A glutamate on a helix of the putative septation protein SpoVG sat at the heart of this binding site, met by charged and polar side chains from a nanobody. All structures and binding effects here were predicted from computer-built interfaces, and none was measured.

Target sequence: MEITKIEIRPMQNEGNLKAFCSVIFDNVFIVHSVKVIEGRNGLFVAMPSRKENNGEFRDIAHPIDNSFRLSLEEQVLHRYQEEIGHSHNGLSAHIITEDVKI

Starting nanobody: QVQLQESGGGLVQAGGSLRLSCAASGNISDFLSLGWYRQAPGKEREFVAGIRGDVTAYADSVKGRFTISRDNAKNTVYLQMNSLKPEDTAVYYCAARPRRGSKWYWGQGTQVTVSS

This is the structural model for those sequences.
Amino acid sequence: MEITKIEIRPMQNEGNLKAFCSVIFDNVFIVHSVKVIEGRNGLFVAMPSRKENNGEFRDIAHPIDNSFRLSLEEQVLHRYQEEIGHSHNGLSAHIITEDVKI
Amino acid sequence: QVQLQESGGGLVQAGGSLRLSCAASGNISDFLSLGWYRQAPGKEREFVAGIRGDVTAYADSVKGRFTISRDNAKNTVYLQMNSLKPEDTAVYYCAARPRRGSKWYWGQGTQVTVSS
Repeated sequence: MEITKIEIRPMQNEGNLKAFCSVIFDNVFIVHSVKVIEGRNGLFVAMPSRKENNGEFRDIAHPIDNSFRLSLEEQVLHRYQEEIGHSHNGLSAHIITEDVKI
Repeated sequence: QVQLQESGGGLVQAGGSLRLSCAASGNISDFLSLGWYRQAPGKEREFVAGIRGDVTAYADSVKGRFTISRDNAKNTVYLQMNSLKPEDTAVYYCAARPRRGSKWYWGQGTQVTVSS
């Protein structure tokens, strides 16, 4: 199973939710409402979930294989970094610059 | 502040092997994950391989041919590339995700060219 496209929609607010994402698998299946979230230990990827009667959330779609889970998270976060970097030019490998002098 | 430097790229015939190395200036144990990405001319940078703790992951196009590993004592991440194909021709980048913060670190890249 191959991830064939990742669409990133960055949030402009100050909350821990940084982006909504859509992930396309093998050009034939899409999962919406994948999220990039800033936690205490950095960014992570949350799968779409629903709230159950006991108030807990359960994922409605998720990887079951640990290697695929790592691959999915790495690729979503890589695309998120690219999306922010293009608008900000701040995550290039050698220089994080703000080109504005104040 | 972390610097990553790739080495081991070059020209190789199809079916050949290369081993890429990524030396880090900081302790690689301070990273959540480490990985390899590649970019062919005119294409977007794509995921090749990743390692987090004992878990490894590979792009489907390289599974069974490439192996990611790390040596914490040498502060180095490796990519062993076997059964190379012309399609593997790209600049290969080392990447590191910190355990804290959202800033990724990237190397300058090393060219791998596979001739038919």

Numbering runs sequentially along each chain, with no antibody scheme. That glutamate was the target's E74, flanked on its helix by L70, E73, L77 and H78. Each mutant was made from the running best, initially the starting nanobody, and compared with it.

## W104L

The takeaway for W104L: predicted binding deteriorated. This CDR3 tryptophan had rested against the target's L77, H78 and Q81. Leucine left the complex uncertain, perhaps because it covered less of that surface.

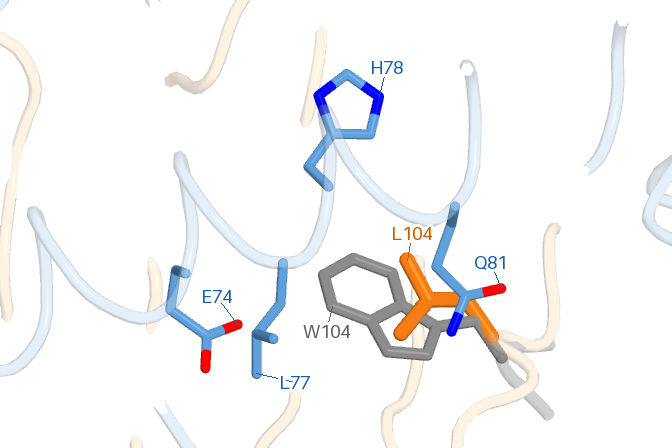
W104L overlaid on the earlier pose, with the old side chain gray, the new one orange and target E74, L77, H78 and Q81 blue. Only one of the repeated predictions is pictured each time, with dashes for its possible hydrogen bonds; a bond that most other predictions lack is treated as absent in the text.

## V55Y

With V55Y, affinity was expected to decrease. The CDR2 valine had nestled against the target's N66 and L70. The mutant could not be placed reliably, suggesting that a large aromatic ring suited this spot poorly.

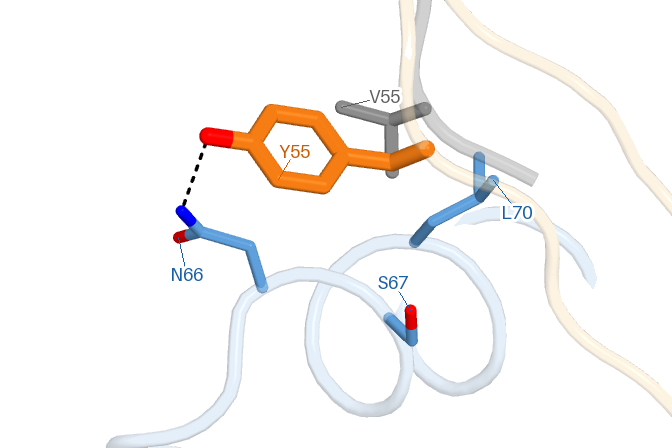
V55Y beside target N66, S67 and L70.

## R52W

R52W on the target: a predicted impairment. This CDR2 arginine had leaned on the target's L70 and formed salt bridges with E73 and E74. Tryptophan gave no dependable pose, plausibly for lack of a positive charge.

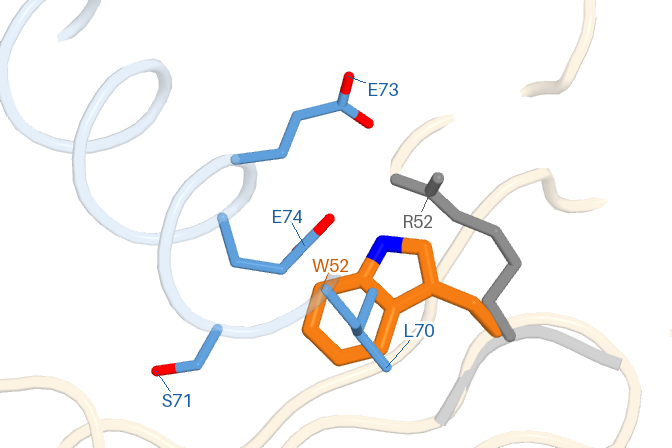
R52W overlaid on the earlier pose, near target L70, E73 and E74.

## W104R

For W104R, the upshot was weaker modelled binding. A flexible, charged chain replaced the broad ring lying on the target's L77, H78 and Q81. No clear arrangement emerged, and losing that flat surface may have been why.

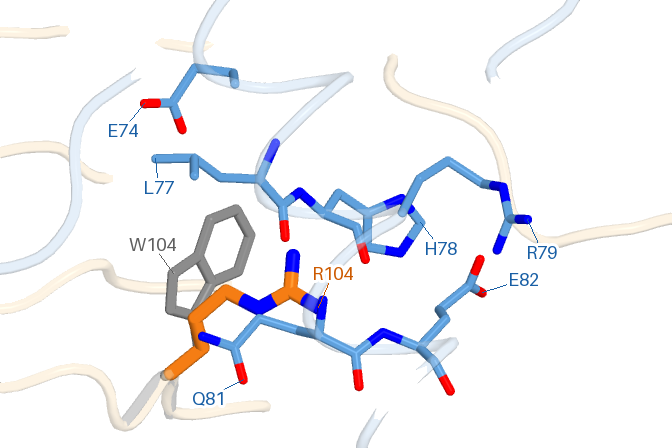
W104R overlaid on the earlier pose, near target L77, H78 and Q81.

## S33R

Given S33R, affinity was predicted to fall. The CDR1 serine had hydrogen-bonded to the target's E74. Arginine can pair with glutamate, but the pose became uncertain, possibly because it was too long for the gap.

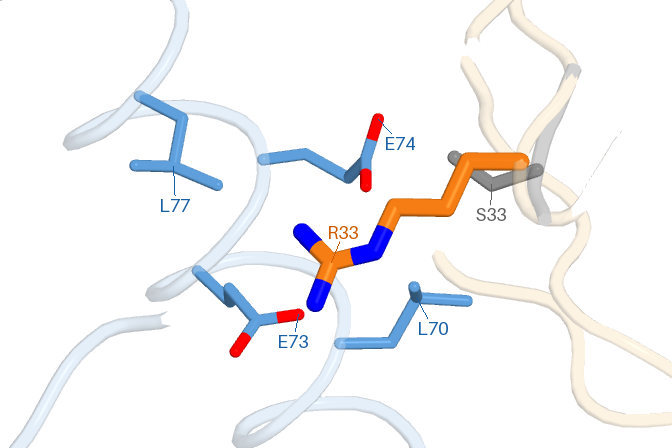
S33R overlaid on the earlier pose, near target E73 and E74.

## A59K

A59K came out as a predicted improvement. The CDR2 alanine had made no steady contact, whereas lysine formed a salt bridge with the target's E2. The binder's D60 also gained a backbone hydrogen bond to E2, and the new charge may have eased repulsion between these acidic residues. This mutant became the running best.

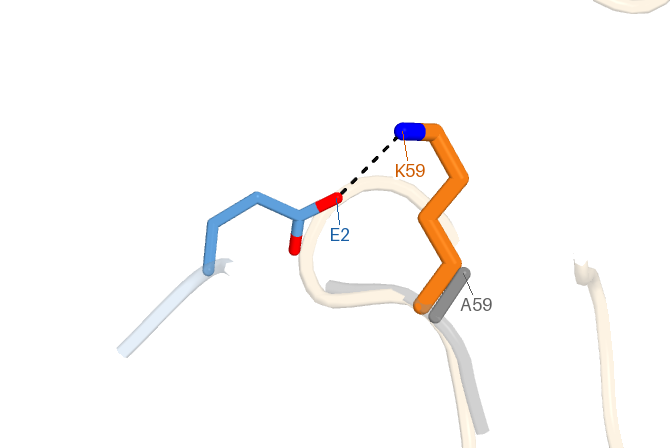
A59K beside target E2.

## V55A

The verdict on V55A: computed binding deteriorated sharply, with no trustworthy pose. Trimming the valine probably sacrificed its packing against the target's N66 and L70. Since tyrosine had also lost ground, size appeared to matter in both directions.

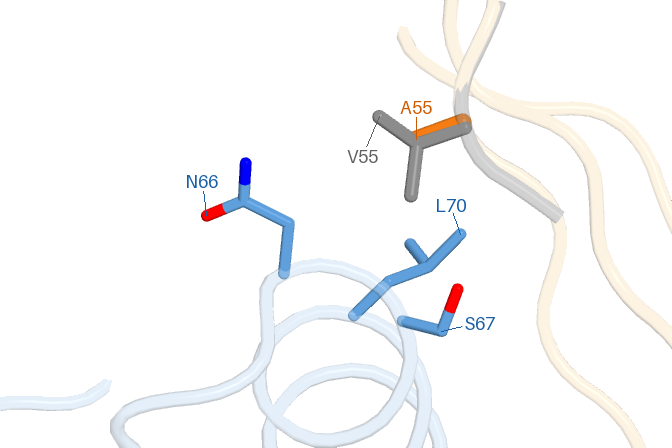
V55A beside target N66, S67 and L70.

## T56I and R97K

With T56I and R97K together, expected affinity dropped steeply. The binder's T56 backbone had hydrogen-bonded to the target's S67. In CDR3, R97 had paired with the target's E73 and E74, touched L77 and hydrogen-bonded to the L43 backbone. Lysine kept the charge but lacked arginine's reach and forked tip. The complex was unresolved, and either change could have been responsible.

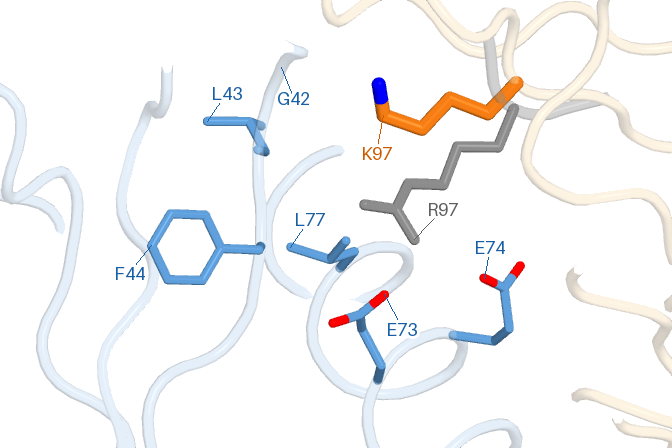
R97K overlaid on the earlier pose, near target L43, E73, E74 and L77.

## S33G and K59I

S33G plus K59I on the target: a large predicted impairment. Glycine removed the hydroxyl that had bonded to the target's E74, and isoleucine removed the charge paired with its E2. No reliable pose remained, and the two effects could not be separated.

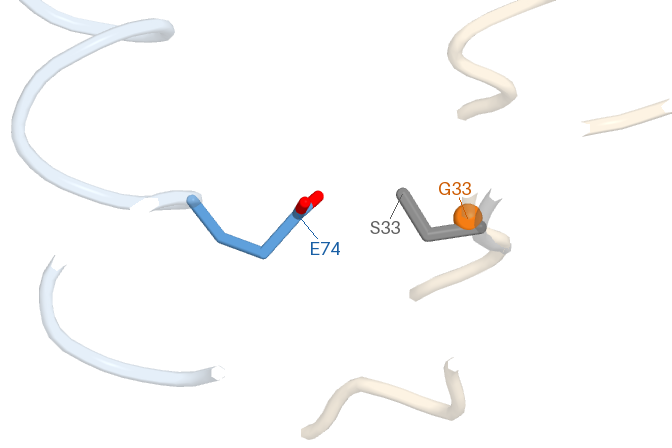
S33G overlaid on the earlier pose, near target E74.

## G101I

The takeaway for G101I: predicted binding became far weaker. This CDR3 glycine had only grazed the target's G42 and L43, so contacts explained little. The mutant's placement was uncertain; perhaps the loop needed glycine's flexibility.

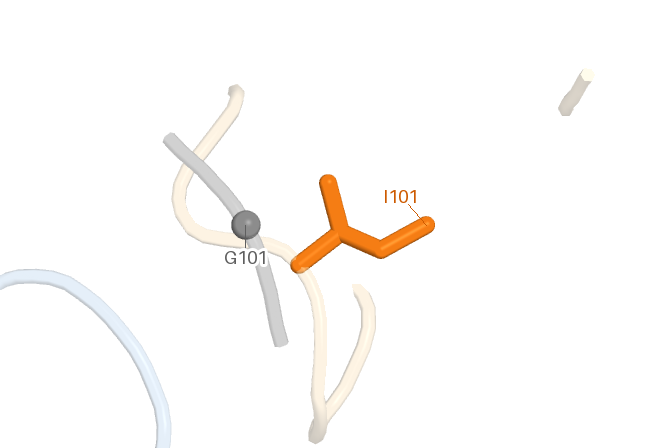
G101I overlaid on the earlier pose, with no target residue close enough to draw.

## S33K

In the case of S33K, affinity was expected to plunge, and no convincing complex appeared. Like arginine, lysine put a long, positive chain where serine had bonded to the target's E74. A short hydrogen-bond donor seemed to fit better than an opposite charge.

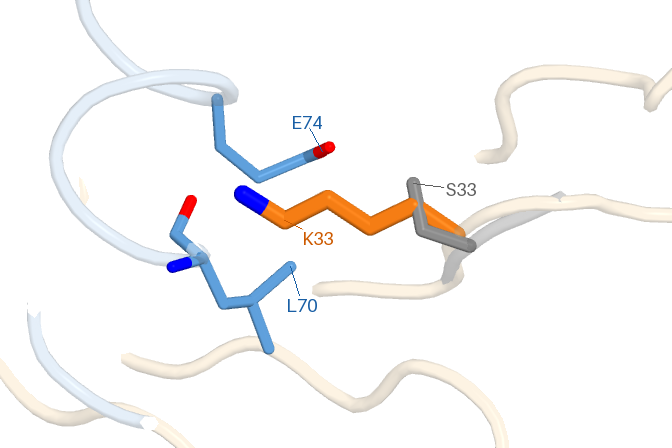
S33K overlaid on the earlier pose, near target L70 and E74.

## A57G and R97G

A57G with R97G amounted to a severe computed impairment. The binder lost a methyl group tucked against the target's S67, L70 and S71, along with an arginine serving E73 and E74. Either loss, or the extra backbone freedom, could have explained the unsettled pose.

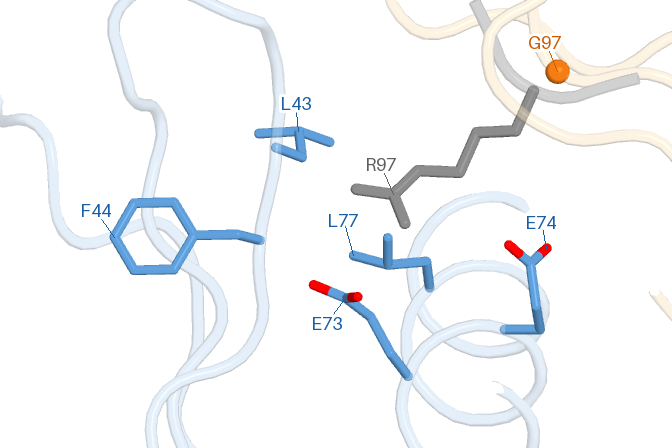
R97G beside target L43, E73, E74 and L77.

## G50S

For G50S, the upshot was much stronger predicted binding. The CDR2 glycine had merely brushed the target's L70, while serine sat against L70 and E74 and hydrogen-bonded to E74. Its small polar side chain probably filled a gap. Elsewhere, the binder's R45 gained a hydrogen bond to the target's H78, and the binder's Y37 lost its bond to the E74 backbone. G50S joined A59K in the running best.

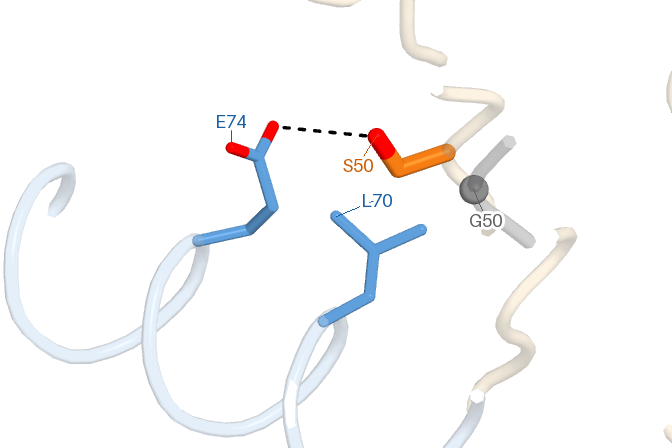
G50S beside target L70 and E74.

## R52Y

With R52Y, modelled affinity fell a long way, and the binder's position became unclear. Tyrosine, like tryptophan, could not reproduce arginine's salt bridges to the target's E73 and E74, which again pointed to a need for charge.

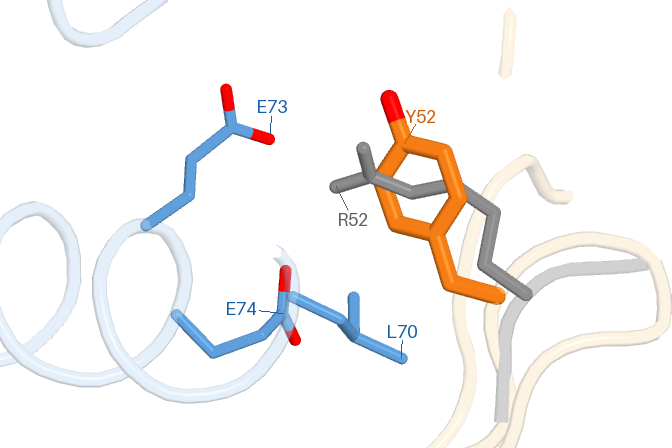
R52Y overlaid on the earlier pose, near target L70, E73 and E74.

## W104F

W104F on the target: a predicted impairment. In the running best, tryptophan lay against the target's E74, L77 and H78. Phenylalanine kept L77 and H78 but traded E74 for packing and a backbone hydrogen bond at Q81. The binder's Y37 regained its hydrogen bond, R45 lost its own, and R97 touched the target's L77. As with leucine and arginine, tryptophan's broader ring was probably missed.

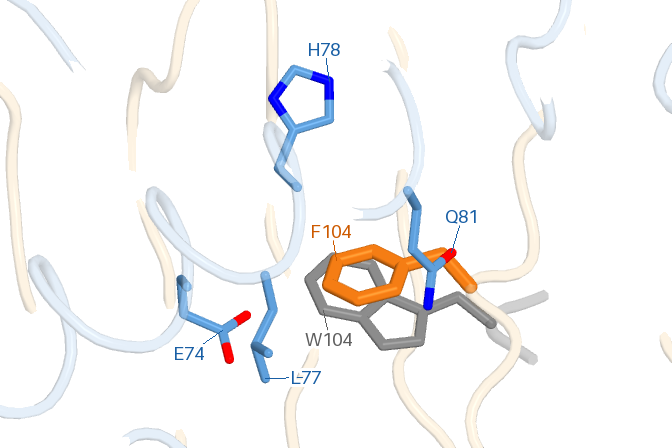
W104F beside target E74, L77, H78 and Q81.

## V55I and G101Y

The verdict on V55I with G101Y: computed binding deteriorated greatly. Isoleucine kept valine's contacts with the target's N66 and L70 and added S67. Tyrosine made no lasting contact where glycine had skimmed the target's N41, G42 and L43. These contacts did not explain the drop. G101I made the lost glycine a suspect, though neither change was tested alone.

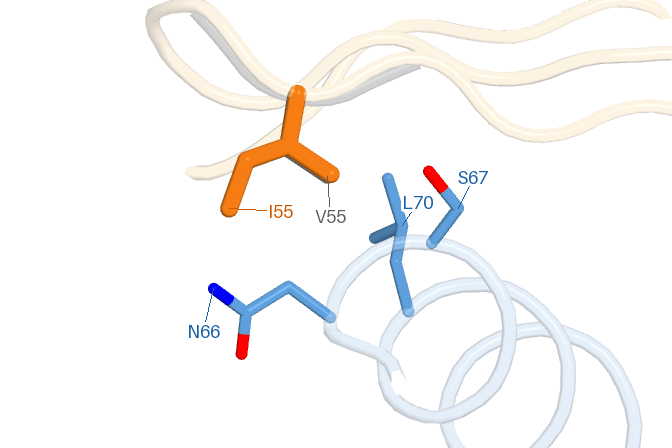
V55I beside target N66, S67 and L70.

## L32K and K103A

Given L32K and K103A, affinity was expected to increase. In CDR1, K32 lightly touched the target's N41, where leucine had had no steady partner. In CDR3, K103 had hardly reached the target's Q81, whereas alanine settled against H86, S87 and H88, perhaps letting the loops draw closer.

The pose shifted: the binder's R97 gained contact with target L77 but lost its bond to the L43 backbone. The binder's S50 left target L70, and its D60 lost a bond to the target's E2 backbone. Neither change could take sole credit, and both entered the running best.

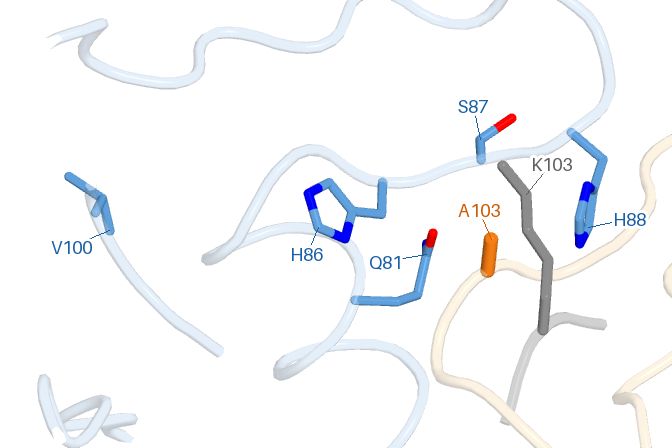
K103A beside target Q81, H86, S87 and H88.

## A103P

A103P registered as a large predicted impairment. Alanine's fit against the target's H86, S87 and H88 gave way to glancing contact with Q81 and S87. The pose moved, and despite some gains elsewhere, the binder's S50 and R97 lost their packing against target E74 and L77, respectively. Proline's rigid ring may have distorted CDR3.

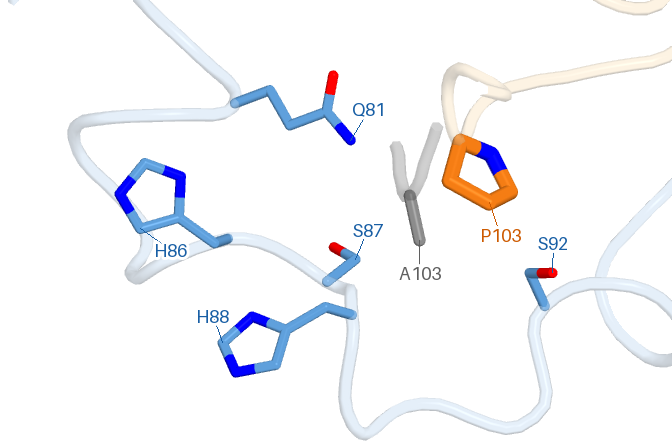
A103P beside target Q81, H86, S87 and H88.

## What this target wants

The best design carried L32K, G50S, A59K and K103A. It was predicted to bind far better than the start, with a confidently modelled interface.

Final nanobody: QVQLQESGGGLVQAGGSLRLSCAASGNISDFKSLGWYRQAPGKEREFVASIRGDVTAYKDSVKGRFTISRDNAKNTVYLQMNSLKPEDTAVYYCAARPRRGSAWYWGQGTQVTVSS

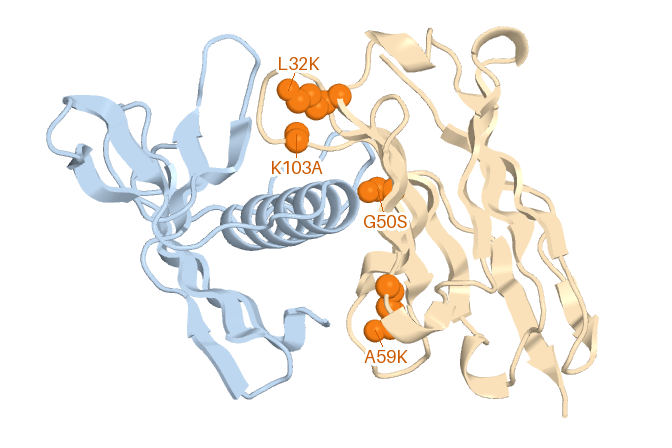
The final complex, with the target pale blue, the binder pale orange and the changed side chains as orange spheres.

The predictions favored meeting the target's E73 and E74 with arginines at binder positions 52 and 97, supported by small serines at 33 and 50. Around the target's L70, they favored the binder's compact, nonpolar V55, with A57 alongside. Tryptophan at binder position 104 best suited the target's L77, H78 and Q81, and lysine at 59 complemented its E2. Alanine at 103, introduced together with lysine at 32, extended the interface to the target's loop from H86 to H88.

On the binder, the predictions argued against long, positive side chains at 33, aromatics at 52, alanine or tyrosine at 55, proline at 103 and bulk in place of G101. Overall, they favored keeping the established contacts and adding new ones from positions that had scarcely reached the target.